# Reshaping a nanobody against a bacterial dehydratase

The starting design is a 117-residue nanobody, modelled against the edge of a strand, a neighbouring helix and the acidic tail of a putative bacterial pterin-4-alpha-carbinolamine dehydratase. Nothing here is measured in the laboratory: structures and outcomes alike are computed.

Target sequence: MVGRRGQEGAMAADEDTIEPPHGWELTGDRLHRELEFADFTEAFAFMTRVAAEAERMDHHPDWSNSYNTVTIDLVSHDAGGLTSRDQALAEAINSLVDAPDDV

Starting nanobody: EVQLVESGGGLVQTGGSLRLSCTASGSILIFIALGWYRQVPGTQYELVAGIRIYSPLKYEDSVKGRFTISRDNAKNTLYLQMNSLKPEDTGMYYCAGRDAATNEKSWGQGTQVTVSS

Structure prediction before any mutation:
């Protein structure tokens, strides 16, 4: 019989060493981001693009929209916290929001 | 060819506000991206704020919370509301737009903003 030794944790994740993807805040047990758009049409178009990514990945955000603002929280409810799926979706969203060049 | 013309610059005290306008000679909707740049003479242009289709608004870090970019499509006008101005905001401000069809970048002639101590 092999017992797994509970090392006093794998060093409890030092908050300074947990790095959410750029543009995201680690808020409790989730990744959080607020985004502002030129108007409702652009905010909704953005949400439609995110929805396509979420469906492709079978991982969906907890989010809301108020006029030109979209608030996004990523968490894996079935795991009670963050998983690699949350990070993957955050990075997919980053690909949609980042302007790679100037105007 | 759509031309961009800036207005609204001037001299203002620290802590003051200015509103810049950029009026297009045609429909502003031909641009996939619109933005405000600034330059201190002898330096590179710096993107201050931008709007790009399907993307969130973009702001340079030092102006976040103080500047607001917006557009009025019916008036073919891009705005930059500048609040809580600081001397380091002094510079020539340019409106720019990137044509969605040709990918050409159009620049205005610039409007001077000077923030006094």
């Amino acid at each position: 019989m092999v017992g797994r030794r509970g090392q006093e944790g794998a060093m409890a994740a030092d908050e300074d060493t947990i790095e959410p993807p750029h543009g995201w805040e680690l808020t409790g047990d989730r990744l959080h981001r607020e985004l502002e758009f030129a108007d409702f049409t652009e905010a909704f178009a953005f949400m439609t693009r995110v929805a396509a990514e979420a469906e492709r990945m079978d991982h969906h955000p907890d989010w809301s929209n108020s006029y030109n603002t979209v608030t996004i929280d990523l968490v894996s409810h079935d795991a009670g916290g963050l998983t690699s799926r949350d990070q993957a979706l955050a990075e997919a969203i980053n690909s949609l929001v980042d302007a790679p060049d100037d105007v | 060819e759509v031309q961009l013309v800036e207005s609204g610059g001037g001299l203002v005290q620290t802590g003051g506000s200015l509103r810049l306008s950029c009026t297009a000679s045609g429909s502003i909707l031909i641009f996939i991206a619109l933005g405000w740049y600034r330059q201190v003479p002898g330096t590179q242009y710096e993107l201050v704020a931008g709007i790009r289709i399907y993307s969130p608004l973009k702001y340079e870090d030092s102006v976040k919370g103080r500047f607001t970019i917006s557009r009025d499509n019916a008036k073919n006008t891009l705005y930059l509301q500048m609040n809580s101005l600081k001397p380091e905001d002094t510079g020539m401000y340019y409106c720019a737009g990137r044509d969605a069809a040709t990918n050409e970048k159009s620049w205005g002639q610039g409007t001077q903003v000077t923030v006094s101590s």

Numbering runs sequentially along each chain, without an antibody numbering scheme. The binder's CDR2 loop lies along the target's strand. Its Leu57 pairs backbone to backbone with target Glu36, Pro56 rests on target Leu35, Phe37 and Val97, and Tyr54 meets the helix. Nearby, the binder's Arg71 forms a salt bridge with target Asp39. The target's tail, ending in Asp102 and Val103, is held by the binder's Ala33, Tyr37, Arg52, Arg98 and Lys105.

Each candidate carries one or more replacements in the nanobody and is compared with the reference, the best design so far.

## 1. What does I53F do in CDR2?

Result: The candidate is a poorer predicted binder. The binder's Ile53 only grazes target Glu42, and with phenylalanine the model cannot place the nanobody reliably. A large, greasy ring may be ill suited to a spot beside a charged side chain.

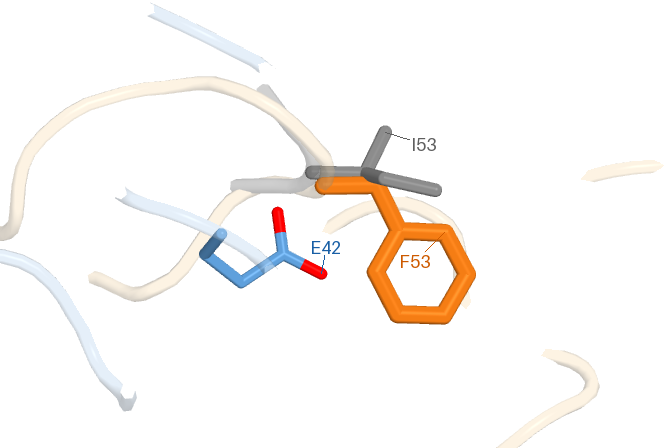
I53F beside target Glu42, with the old side chain in gray, the new one in orange and target residues in blue. Here and below, any dashes link polar atoms that lie close in one sampled model; the text counts only contacts that most of the models share.

## 2. How does Y54E fare in CDR2?

Result: By the model, this candidate is less likely to bind. The binder's Tyr54 leans on target Ala45, while its backbone hydrogen-bonds to target Glu42 and Arg49. No dependable complex emerges with glutamate, which probably loses the ring's packing and brings negative charge close to Glu42.

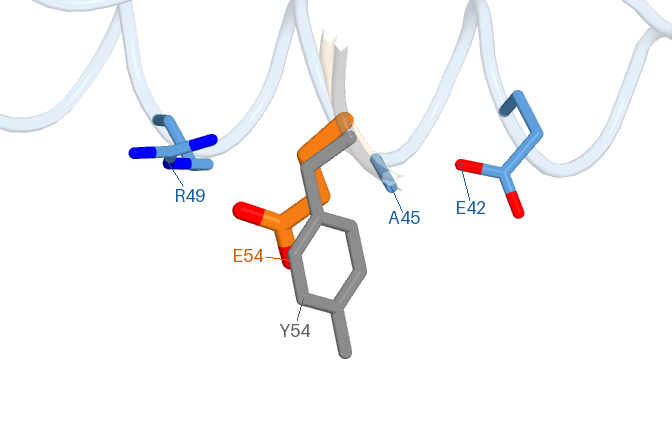
Y54E laid onto the reference pose, with target Glu42, Ala45 and Arg49.

## 3. What happens with L57I in CDR2?

Result: The isomer makes a poorer predicted binder. The binder's Leu57 pairs with the backbone of target Glu36 and lies against Glu36, Phe37 and Ala38. With isoleucine the docking becomes uncertain. Both side chains are equally large and nonpolar, so the position of the branch seems to matter.

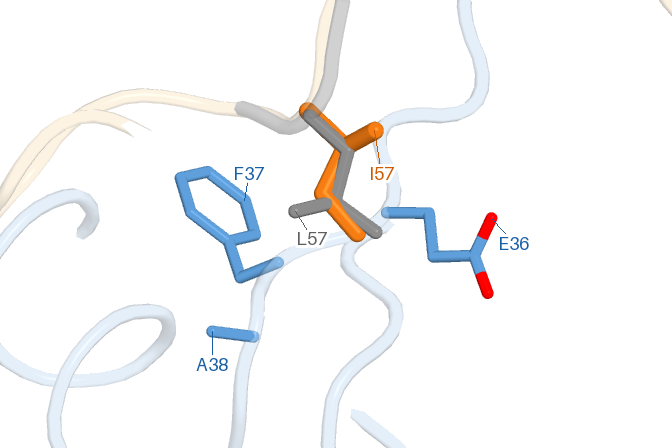
L57I with target Glu36, Phe37 and Ala38.

## 4. What follows from K105F in CDR3?

Result: The model finds this candidate less likely to bind. The binder's Lys105 forms a salt bridge with target Asp102, and both hydrogen-bonds to and lies against target Val103. Phenylalanine can supply neither charge nor a side-chain hydrogen bond, which may be why no clear arrangement emerges.

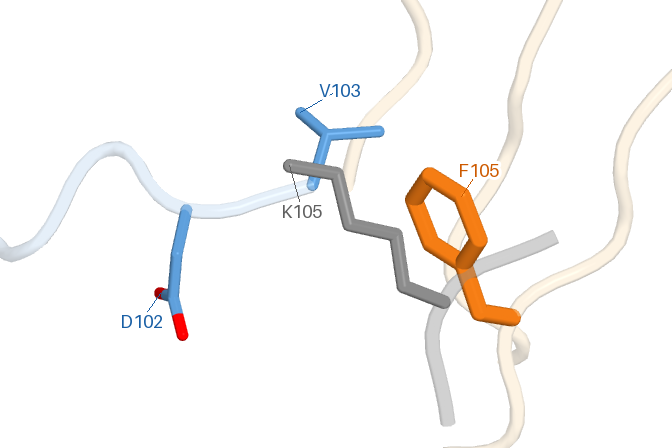
K105F with target Asp102 and Val103.

## 5. How do I53L, Y54G and R98K work together?

Result: Together they give a poorer predicted binder. Leucine keeps a greasy group near target Glu42, and glycine removes the ring that covers target Ala45. In CDR3, lysine keeps the charge of the binder's Arg98 but offers fewer hydrogen-bond donors to target Asp102 and Val103. The complex is left unresolved, and the blame cannot be divided.

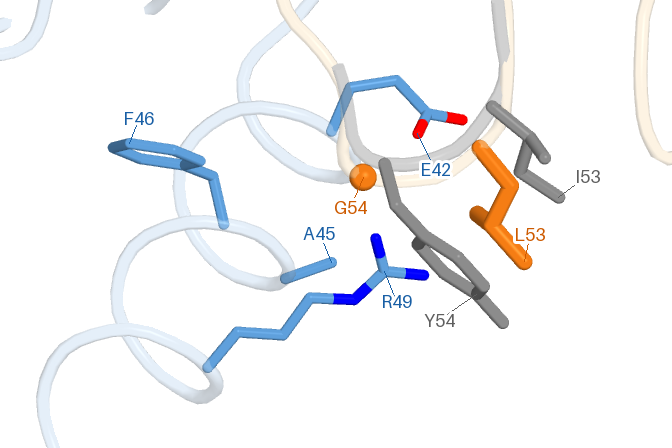
Y54G and I53L with target Glu42, Ala45, Phe46 and Arg49.

## 6. What do S55T and P56F do in CDR2?

Result: This pair leaves the nanobody less likely to bind, by the model. The binder's Ser55 just brushes target Phe37, whereas Pro56 nestles against target Leu35, Phe37 and Val97. The candidate finds no settled position. Phenylalanine may overfill that patch and loosen the loop, though threonine could also contribute.

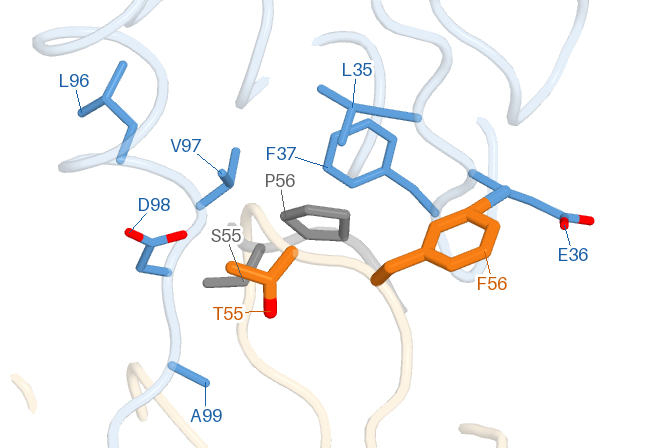
P56F and S55T with target Leu35, Glu36, Phe37 and the stretch from Leu96 to Ala99.

## 7. How does L57V compare?

Result: The candidate is a poorer predicted binder, and its placement is unreliable. Valine is shorter than leucine and, like isoleucine, branches next to the backbone. Such residues usually suit strands, so the likelier problem is side-chain fit against target Glu36, Phe37 and Ala38.

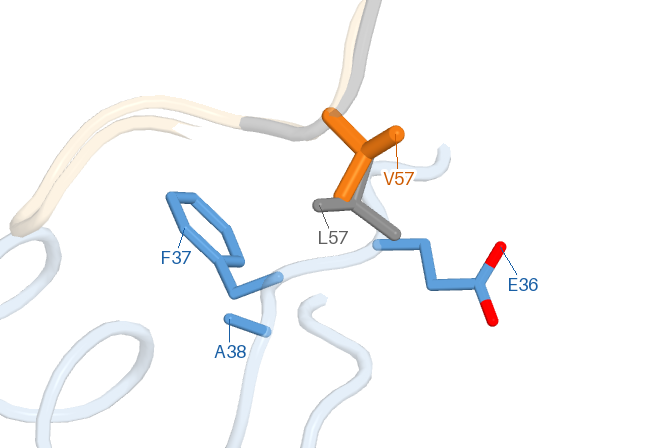
L57V laid onto the reference pose, with target Glu36, Phe37 and Ala38.

## 8. What comes of P56I with A96M?

Result: The outcome is a far poorer predicted binder. Isoleucine keeps a nonpolar group for target Leu35, Phe37 and Val97, but lacks the proline ring that restrains the backbone. In CDR3, methionine adds bulk where the binder's Ala96 scarcely reaches target Val103. Either could explain why the model finds no convincing complex.

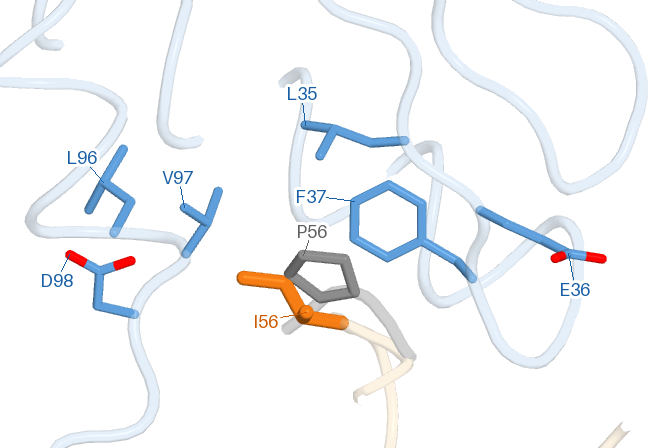
P56I laid onto the reference pose, with target Leu35 to Phe37 and Leu96 to Asp98.

## 9. What is the effect of A33F, P56I and R98G?

Result: By the model, binding is much less likely. The binder's small Ala33 in CDR1, which sits against target Val103, becomes a bulky ring. Pro56 leaves its nonpolar patch, and glycine removes Arg98's salt bridge to target Asp102. Both regions of the interface are altered at once, and no trustworthy docking remains.

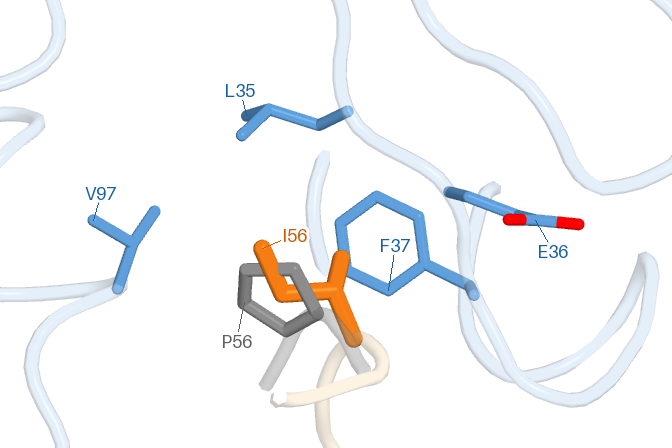
P56I laid onto the reference pose, with target Leu35, Glu36, Phe37 and Val97.

## 10. How do G35N and G97F fare?

Result: They make a poorer predicted binder with no well-defined placement. The binder's Gly35 in CDR1 and Gly97 in CDR3 each lie just within reach of target Val103. Their lack of side chains may leave room for the tail, or help the nanobody keep its own shape.

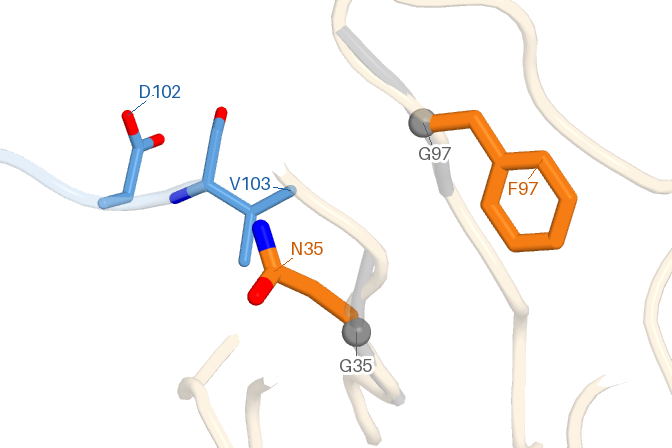
G35N and G97F laid onto the reference pose, with target Asp102 and Val103.

## 11. What does I53S do in CDR2?

Result: The candidate is a better predicted binder and becomes the reference, carrying I53S forward. Like isoleucine, serine only grazes target Glu42, so the contacts do not explain the gain. Taken with the phenylalanine and leucine candidates, it suggests that a small polar residue suits this spot better than a greasy one.

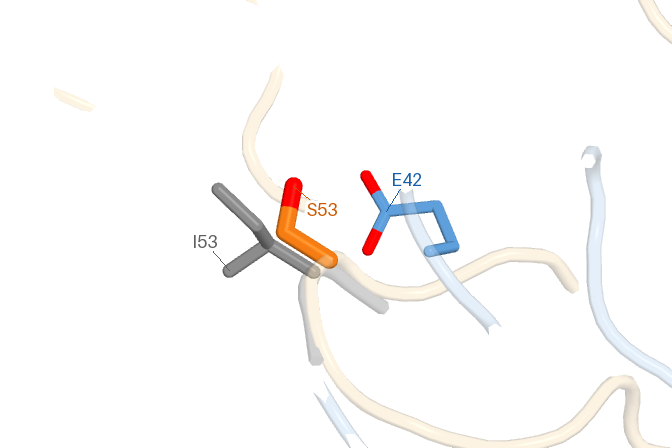
I53S beside target Glu42.

## 12. What happens with L34F, Y59I and G97I?

Result: The model rates this candidate far less likely to bind and cannot settle on a complex. In the reference, the binder's Leu34 and Gly97 only skim target Val103, and Tyr59 skims target Glu36. Such light contacts explain little. Added bulk may crowd the tail or disturb the nanobody's own packing.

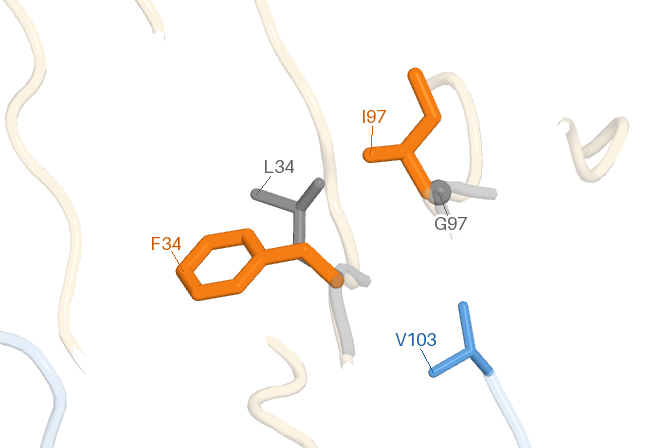
L34F and G97I laid onto the reference pose, with target Val103.

## 13. What do S55R and K105R do together?

Result: The pair gives a better predicted binder, and both replacements join the reference. The binder's Ser55 hardly meets target Phe37 and Ala99. Arg55 hydrogen-bonds to the backbone of target Leu96, lies against Ala99 and forms a salt bridge with Asp101. The binder's Arg105 keeps the packing on target Val103 and hydrogen-bonds to its backbone, but lacks lysine's salt bridge to Asp102.

Contacts shift elsewhere too. The binder's Leu47 now meets target Val103, Tyr37 loses its bond to target Asp102, and Arg52 trades target Pro100 and Asp102 for the backbone of Val97. Arginine's reach and charge plausibly suit this acidic tail, but neither replacement is tested alone.

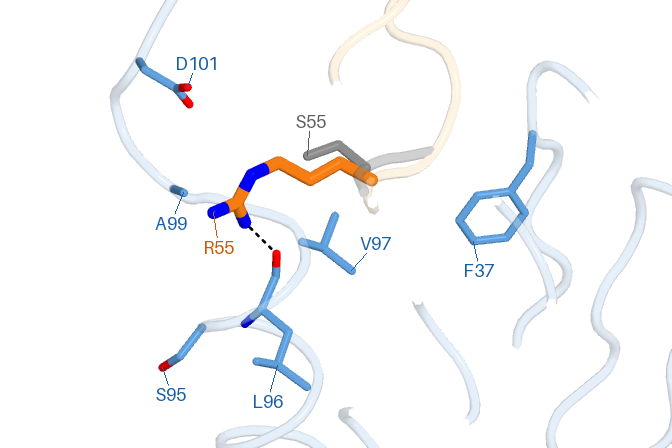
S55R with target Phe37, Ser95, Leu96, Val97, Ala99 and Asp101.

## 14. How does G35R with P56L compare?

Result: This is a much poorer predicted binder, with no reliable docking. Arginine puts a long, charged chain where the binder's Gly35 just reaches target Val103. Leucine replaces the compact proline against target Leu35, Phe37 and Val97. Crowding at either site could be responsible.

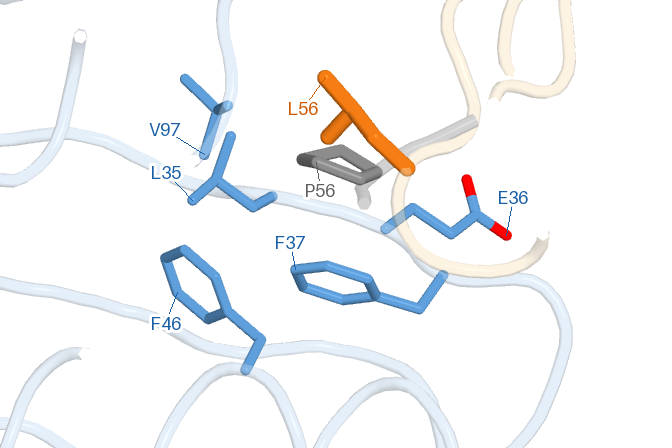
P56L with target Leu35, Glu36, Phe37, Phe46 and Val97.

## 15. What follows from G50V, P56W and R98F?

Result: Binding becomes far less likely, by the model. Valine adds bulk at the binder's Gly50, close to target Val103, and tryptophan greatly enlarges the residue facing target Leu35, Phe37 and Val97. Phenylalanine replaces Arg98, which now hydrogen-bonds to the backbone of target Asp102. The nanobody's position becomes uncertain, and no single cause can be assigned.

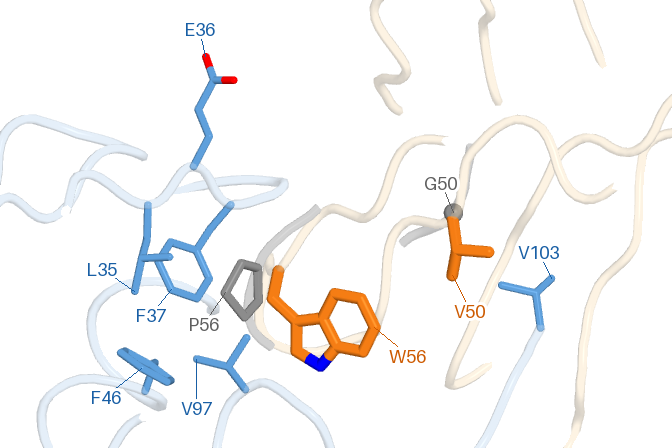
P56W and G50V laid onto the reference pose, with target Leu35, Glu36, Phe37, Phe46, Val97 and Val103.

## 16. What is the effect of I32S, R52I and K58R?

Result: The candidate is a better predicted binder, and all three replacements pass into the reference. Binder position 32, in CDR1, makes no lasting target contact before or after. In CDR2, Ile52 gives up arginine's hydrogen bonds to the backbone of target Val97 and Ala99. Arg58 merely brushes target Asp101, where lysine formed a salt bridge with Asp102. These losses do not explain the improvement, which might instead reflect the shape of the nanobody's loops.

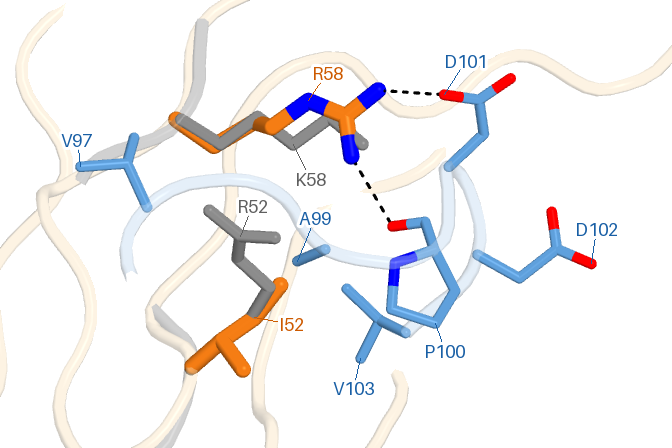
R52I and K58R with target Val97 and the stretch from Ala99 to Val103.

## 17. How do R55H and R98I fare?

Result: The model judges this candidate less likely to bind, so the reference stands. The binder's Arg55 hydrogen-bonds to the backbone of target Leu96 and rests on Ala99. Histidine bonds to the backbone of Asp98 instead and rests on Val97 and Ala99. The binder's Ile98 packs against target Val103, which arginine hardly reached, while Arg71 loses a salt bridge with target Glu42. That loss, or the removal of positive charge near the acidic tail, may outweigh the added packing.

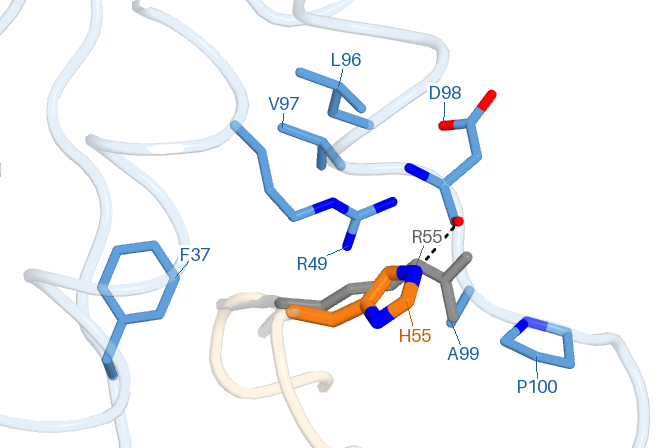
R55H with target Phe37, Arg49 and the stretch from Leu96 to Pro100.

## The best design

The best design is candidate 16, carrying I32S, R52I, I53S, S55R, K58R and K105R. It is a far better predicted binder than the start, and the model is confident about its interface.

Final nanobody: EVQLVESGGGLVQTGGSLRLSCTASGSILIFSALGWYRQVPGTQYELVAGIISYRPLRYEDSVKGRFTISRDNAKNTLYLQMNSLKPEDTGMYYCAGRDAATNERSWGQGTQVTVSS

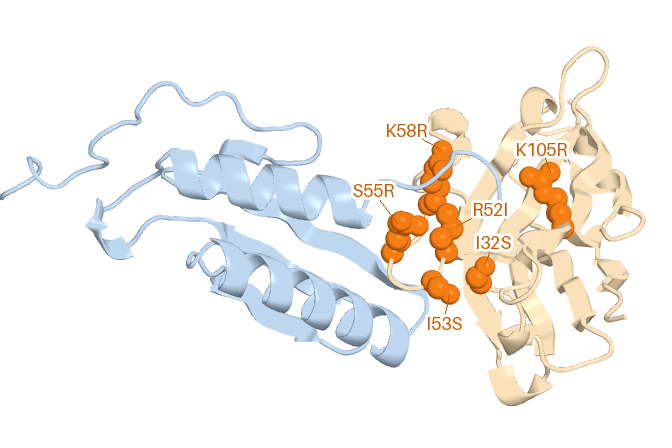
The final complex, with the target in pale blue, the binder in pale orange and side chains that differ from the start as orange spheres.

## What this target wants from a binder

The predictions favor a CDR2 that closely fits the target's strand and helix. Leucine at binder position 57 pairs with target Glu36 and fits better than isoleucine or valine. Proline at 56 covers target Leu35, Phe37 and Val97, while Ile51 meets target Ala38. Tyrosine at 54 lies on target Ala45 and Arg49, with a small polar residue preferred at 53.

The model also favors positive charge facing the target's acidic patches. In the final complex, the binder's Arg71 pairs with target Asp39 and Glu42, Arg105 pairs with target Asp102, and Arg55 reaches the backbone of target Leu96. The binder's Ala33, Tyr37, Leu47 and Arg105 cradle target Val103. Not every polar contact appears essential, since those at binder positions 52 and 58 are lost in an improved design.

The predictions argue against phenylalanine at binder positions 53 and 105, and glutamate at 54. They also discourage replacing Pro56 or enlarging the small residues around target Val103, although those replacements are only tested in combinations.